# Editing a minibinder against O-acetyl-ADP-ribose deacetylase

Target, a bacterial O-acetyl-ADP-ribose deacetylase: MQLQTVDGDLLDQDVDVIVNAWNRNIIPWWLLLPQGVSGAIKKRGGYAPFRELGKLGPIPLGGAVLTGAGKLPFKSIIHVAGISMWWRSSERSIRDSTRNAVALAAEHNFESMAFPLIGAGTGGGSADDVLSMMQDELGNCDFDGLIRIVRFRH

Starting binder: SLIDFLVGVWKGMAKDLRENPDFSREEQEEEARYTFEDMSSYFRFSEEEKEELLRRMLELVHQ

Folding the sequences together gives this model.
Amino acid sequence: MQLQTVDGDLLDQDVDVIVNAWNRNIIPWWLLLPQGVSGAIKKRGGYAPFRELGKLGPIPLGGAVLTGAGKLPFKSIIHVAGISMWWRSSERSIRDSTRNAVALAAEHNFESMAFPLIGAGTGGGSADDVLSMMQDELGNCDFDGLIRIVRFRH
Amino acid sequence: SLIDFLVGVWKGMAKDLRENPDFSREEQEEEARYTFEDMSSYFRFSEEEKEELLRRMLELVHQ
């Protein structure tokens, strides 16, 4: 596995699949404010991925599911339930989300992935802490290909 | 009303579609119809209410 950490926009990465930090899928996708990665996916890629998500029902915390990418140039989007609707993340949820996303990508024979910082934000932990957790978890994963962790610049 | 609420939620989404050059008018209408189906699945609407909701949602991508 080749691991890179870059600054930039997740949706501009030249990879097979991107990871979206999502909730447990309890609230209808159209009620959620268009913020962060999910908002960018809706705006640039359309709503088809989220309609697919809506049909799956509740997702366990730390779980991962796969959808199409709408208008975005990726083969798929992997959505991870890394945060709760109460704006909470934990080391366990971040690590489980990271590991399960890699496992799902490997299952589908993707050769490259890009991650945002899962669960970074107010009251959840610093971006550096999240980055360290994800890097450590990825170091324990067996993935044949490229993994990027994308830090949103500015 | 509940229909007014749902149209309000859709309004921001419809604006984003109209402003996105990657979505043709036909694709915008398709997104409206699919979003209508998803929204309506959560509620017990009469056929008249469904017709009103869909009509108002389509108006917002035909602007």

All structures and binding effects here are model predictions, so experiments might show something different.

Variant 1. Summary for F23I+M39Q: a predicted setback. In the starting binder, the first parent, loop residue F23 lay against target G45, G46 and K71, and M39 in helix 2 met target W30. The variant could not be placed reliably on the target. Glycines expose backbone that a flat ring can cover, and methionine suits tryptophan's greasy face, so either loss may have mattered.

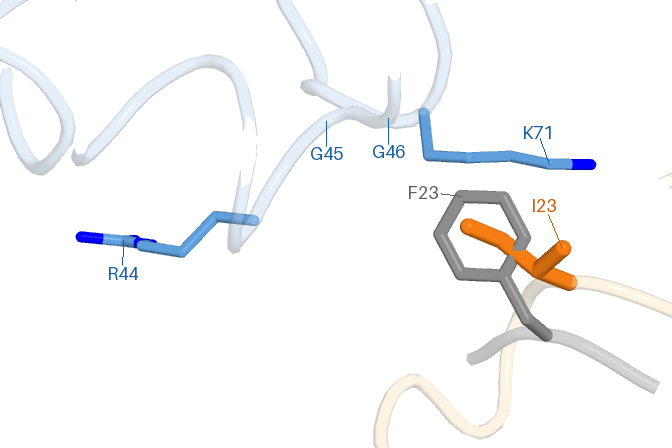
F23I beside target G45, G46 and K71, with the old side chain gray, the new one orange and target residues blue. Throughout, dashed lines are the polar contacts of just the one model drawn; the text counts only contacts that most of the models share.

Variant 2. What L6G+Y34K produced was much tighter predicted binding, and this variant became the parent. Glycine gave up L6's contact from helix 1 to target W30. K34 in helix 2 rested against target R51, as tyrosine had, but brought two positive charges together, while binder D38 stopped packing against target W29. These contacts did not explain the gain, and neither edit was tested alone.

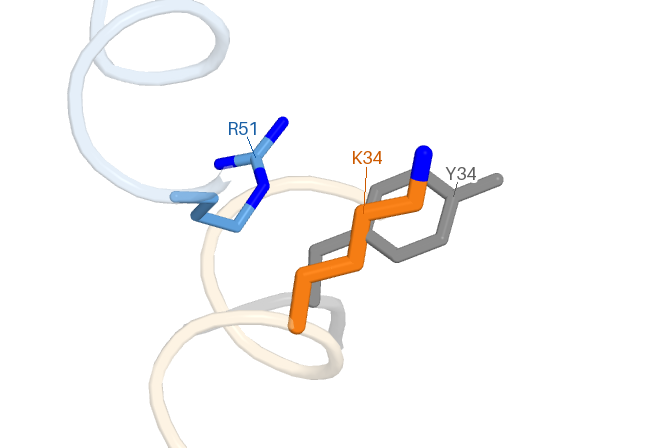
Y34K next to target R51.

Variant 3. The L17I+K34S+D38R variant was predicted to be a far weaker binder than the parent. L17 in helix 1 had touched target Y47, while in helix 2, K34 had met target R51 and D38 had hydrogen-bonded to target W29. No dependable pose emerged. Arginine at 38 may have been repelled by target R51, though the other edits could also have spoiled the packing.

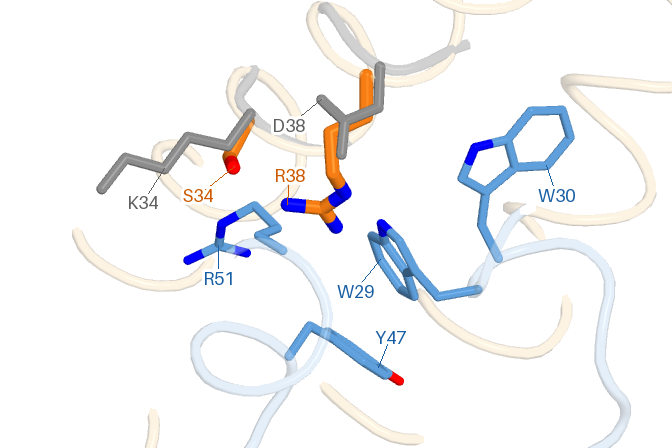
D38R and K34S, laid onto the parent's pose, with target W29, W30, Y47 and R51.

Variant 4. With D22G+F23I+F36A, predicted binding went down sharply. In the binder's loop, G22 lost D22's backbone hydrogen bond to target K71, and I23 reached that lysine but no longer target G45 or G46. Position 36 in helix 2 had no lasting target contact either way. Uncovering the target's glycines was one plausible cause, and a floppier loop another.

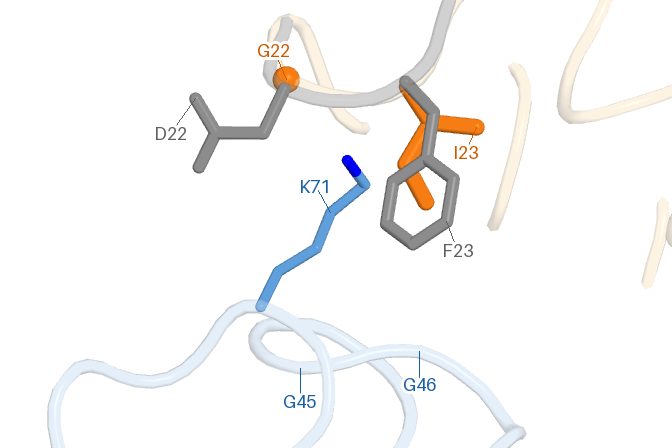
F23I and D22G near target G45, G46 and K71.

Variant 5. Summary for D22L+F23Y: a large predicted setback. L22 replaced the hydrogen bond to target K71 with packing, and Y23 kept target G46 and K71 but lost G45. Elsewhere, binder D38 exchanged its bond to target W29 for a salt bridge to target R51. The added hydroxyl may have fitted poorly against the target's backbone, although this pair could not establish that.

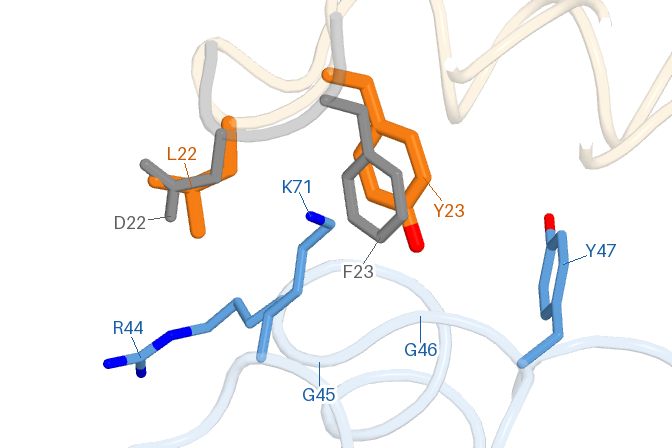
F23Y and D22L with target G45, G46 and K71.

Variant 6. What E31Y+Y42W produced was much weaker predicted binding. In the parent's helix 2, E31 formed a salt bridge with target R51, and Y42 lay against target P28 and W30. The variant had no trustworthy placement. Tyrosine could not supply the lost charge, and tryptophan may have been too bulky at 42.

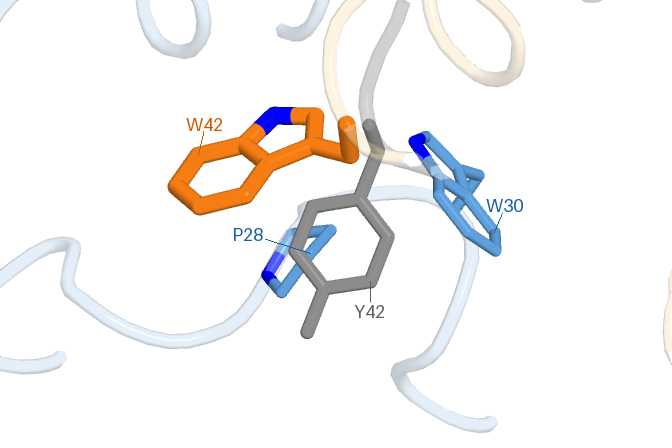
Y42W, overlaid on the parent's pose, beside target P28 and W30.

Variant 7. The D16E+F23Y+E31K variant was modelled as a far weaker binder than the parent. D16 in helix 1 had leaned on target K43, and F23 had covered the target's glycine pair. The new contacts were uncertain, but E31K put a positive charge where target R51 had had an acidic partner, making repulsion a reasonable suspect.

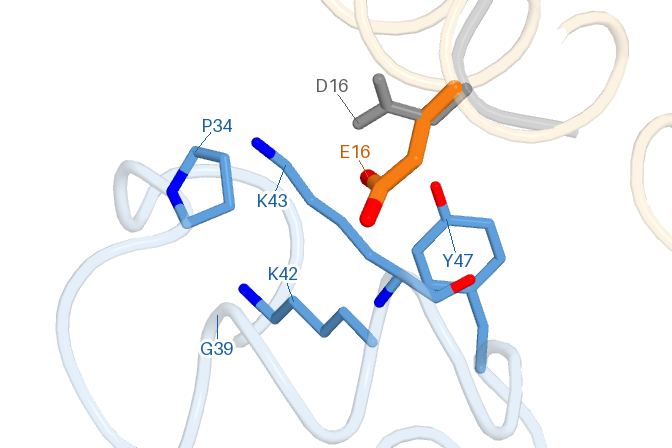
D16E, laid onto the parent's pose, near target K42, K43 and Y47.

Variant 8. With M13Q+F23Y+E49Q, computed binding fell steeply. M13 in helix 1 had packed against target W29 and Y47, whereas E49 in helix 3 had no steady partner on the target. No clear pose was found. Polar glutamine probably suited those two rings less well than methionine, though F23Y could also have contributed.

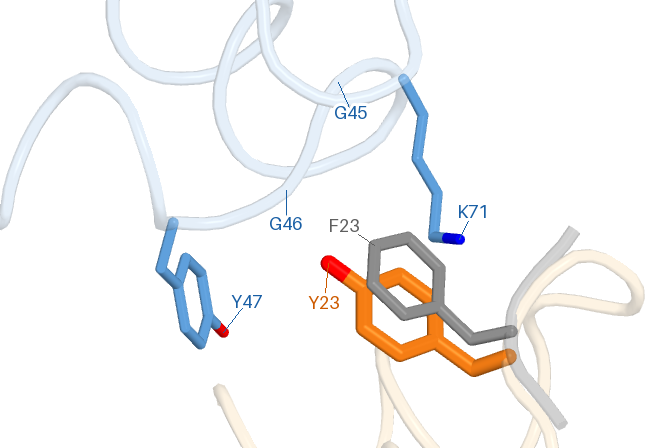
F23Y with target G45, G46, Y47 and K71.

Variant 9. Summary for M39V+Y42R: a large setback in predicted binding. V39 still touched target W30, and R42 still touched target P28 and W30, so the contacts alone did not explain the drop. A short valine and a charged arginine may have covered this nonpolar patch less snugly: touching the same residues need not mean fitting them equally well.

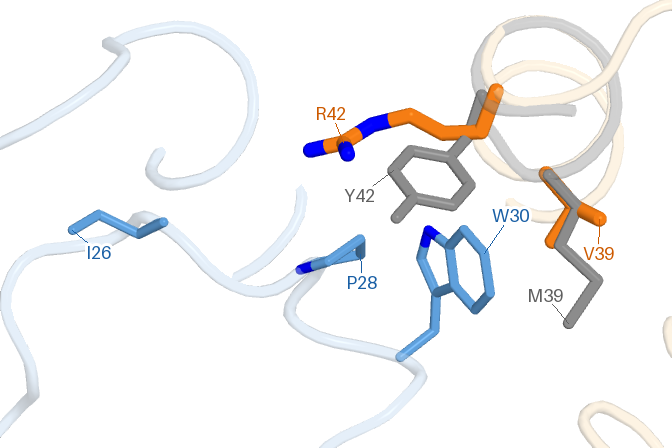
Y42R and M39V beside target I26, P28 and W30.

Variant 10. What F5L+F23V+E31T produced was far weaker computed binding. F5 in helix 1 had met target L31, F23 the target's glycines and K71, and E31 target R51. The variant could not be positioned with confidence. Two rings and a negative charge disappeared together, so no single loss could take the blame.

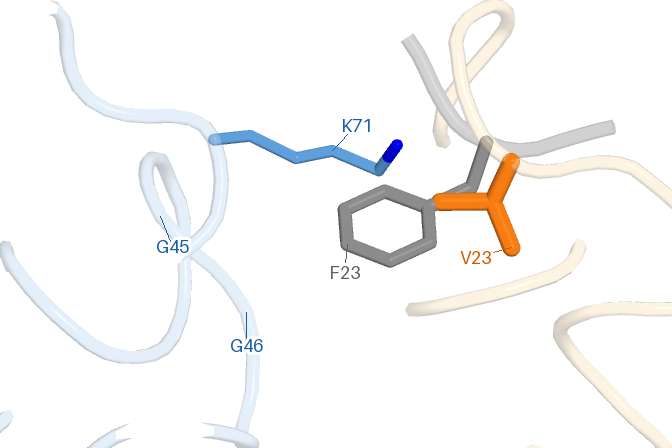
F23V near target G45, G46 and K71.

Variant 11. The E31H+M39V variant was predicted to bind much more weakly than the parent. Its pose was unresolved. Histidine, mostly uncharged at neutral pH, was unlikely to replace E31's salt bridge to target R51, and valine offered less reach toward target W30 than methionine.

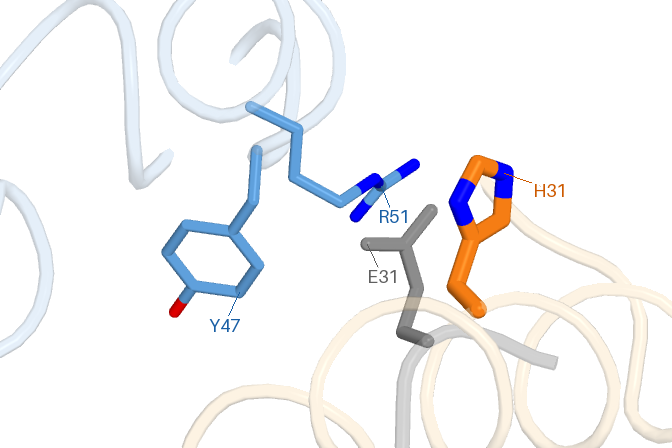
E31H, overlaid on the parent's pose, with target Y47 and R51.

Variant 12. With G8S+V9I, predicted binding stayed about level, and the parent was kept. In helix 1, position 8 had no persistent target contact before or after, and I9 met target W30 as valine had. Binder M13 lost its backbone hydrogen bond to target Y47. Both small enlargements appeared tolerable.

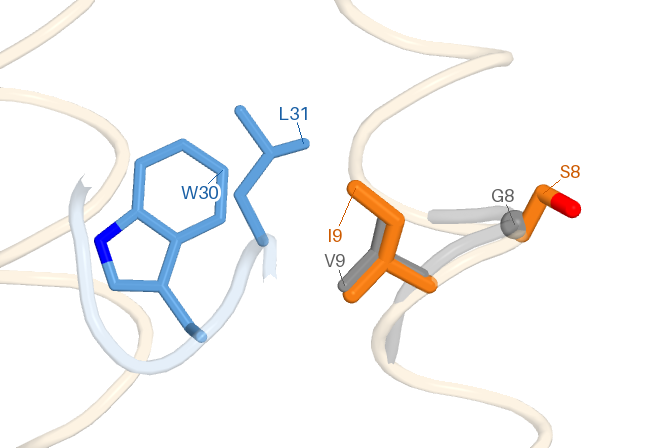
V9I and G8S with target W30 and L31.

Variant 13. Summary for E31Q+K34Q+Y42V: a major predicted setback. Q31 lost the salt bridge and only grazed target Y47 and R51, while the smaller V42 still met target P28 and W30. Target R51 gained a hydrogen bond from binder Q34 and a salt bridge from binder D38. These gains apparently could not offset losing the charge at 31, the ring at 42 or the lysine at 34.

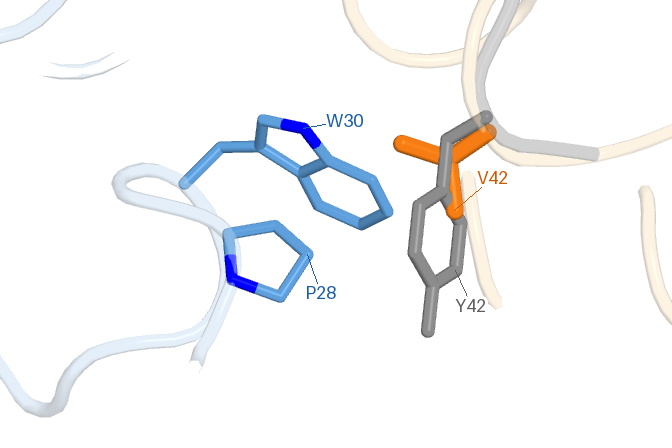
Y42V beside target P28 and W30.

Variant 14. What D22L+F36V+E49Q produced was tighter predicted binding, making it the new parent. L22 traded a backbone hydrogen bond to target K71 for packing, plausibly along the lysine's hydrocarbon stem. Positions 36 and 49 still made no steady target contact. Binder T35 gained a hydrogen bond and D38 a salt bridge to target R51, while the hydrogen bonds to target Y47 and W29 disappeared. No edit could be credited alone, but D22L's presence here pointed to F23Y as the likelier problem in variant 5.

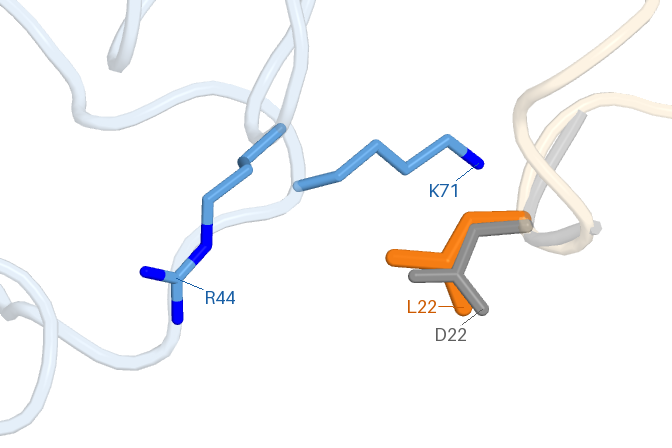
D22L near target R44 and K71.

Variant 15. The L17K+L22Y+Y42I variant was expected to be a far weaker binder than the new parent. L17 had rested on target Y47, L22 on target K71, and Y42 on target P28 and W30. No reliable pose remained. Placing a charge at 17 or removing the ring at 42 may have hurt, and the effect of Y22 was inseparable from theirs.

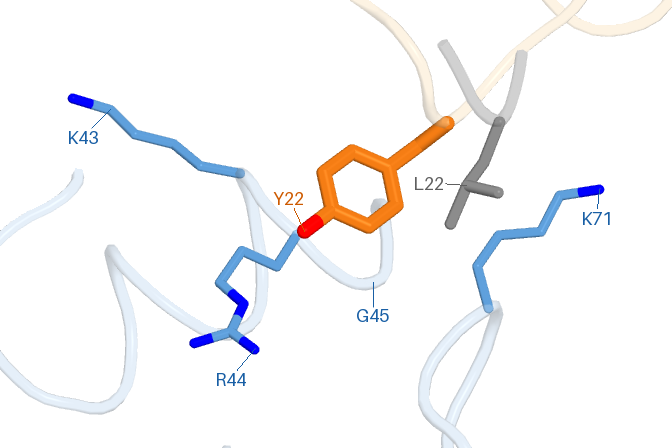
L22Y, laid onto the parent's pose, near target R44, G45 and K71.

Variant 16. With N20H+E27D+M39Q, modelled binding dropped a long way. In the binder's loop, H20 hydrogen-bonded to the backbone of target R44, whereas N20 had bonded to that of K43. D27 in helix 2 lost E27's salt bridge to target K71, probably because aspartate is one carbon shorter. Q39 still met target W30, though with a more polar side chain, and binder F23 slipped off target G45.

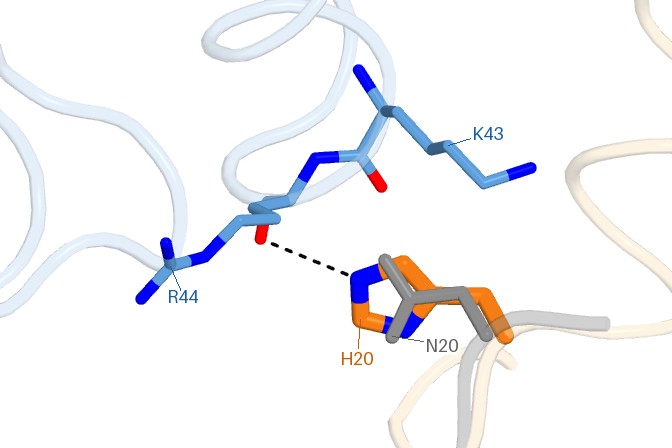
N20H beside target K43 and R44.

Variant 17. Summary for L22W+E27D+M39Y: a large predicted setback. Both L22 and E27 had engaged target K71, and M39 had lain against target W30. With no convincing pose, the cause stayed uncertain, but the shorter acid may again have fallen short while the bulky rings crowded their sites.

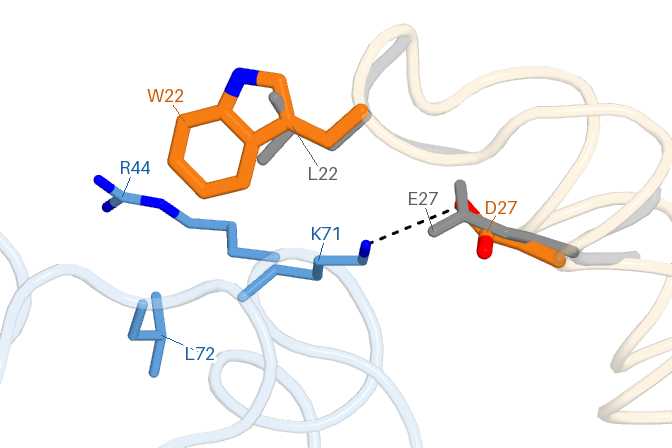
L22W and E27D with target R44, K71 and L72.

The best design was variant 14, which carried L6G+D22L+Y34K+F36V+E49Q. It had a confidently modelled interface and was predicted to bind far better than the starting binder.

Final binder: SLIDFGVGVWKGMAKDLRENPLFSREEQEEEARKTVEDMSSYFRFSEEQKEELLRRMLELVHQ

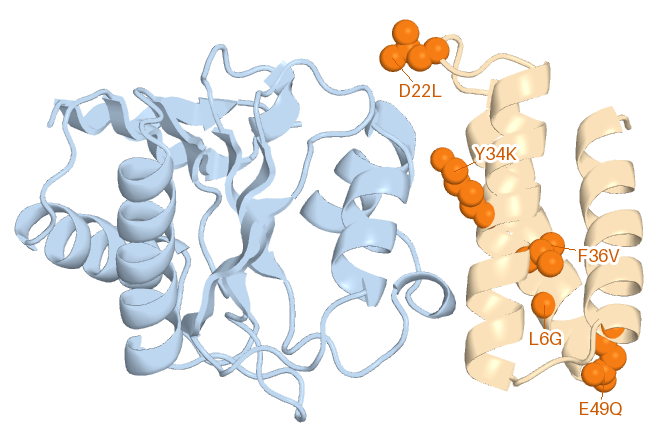
The whole final complex, with the target pale blue, the binder pale orange and side chains that differ from the start as orange spheres.

The predictions favored a binder that covered the target's nonpolar surface: V9 (or isoleucine), M39, Y42 and F43 around target W30, F5 on target L31, and M13 and L17 on target Y47. In the binder's loop, they favored phenylalanine at 23 over target G45 and G46, with N20 bonding to the backbone of target K43 and leucine accepted at 22. The target's positive charges were best met by acids, E27 for target K71 and E31 for target R51, the latter supported by binder T35 and D38. Binder G6 and K34 were favored as a pair, for unclear reasons. Because edits came in groups, the things to avoid remained inferences: replacing F23, even with tyrosine, removing the charge at 31, shortening E27, and exchanging M39 or Y42 for smaller, bulkier or more polar residues.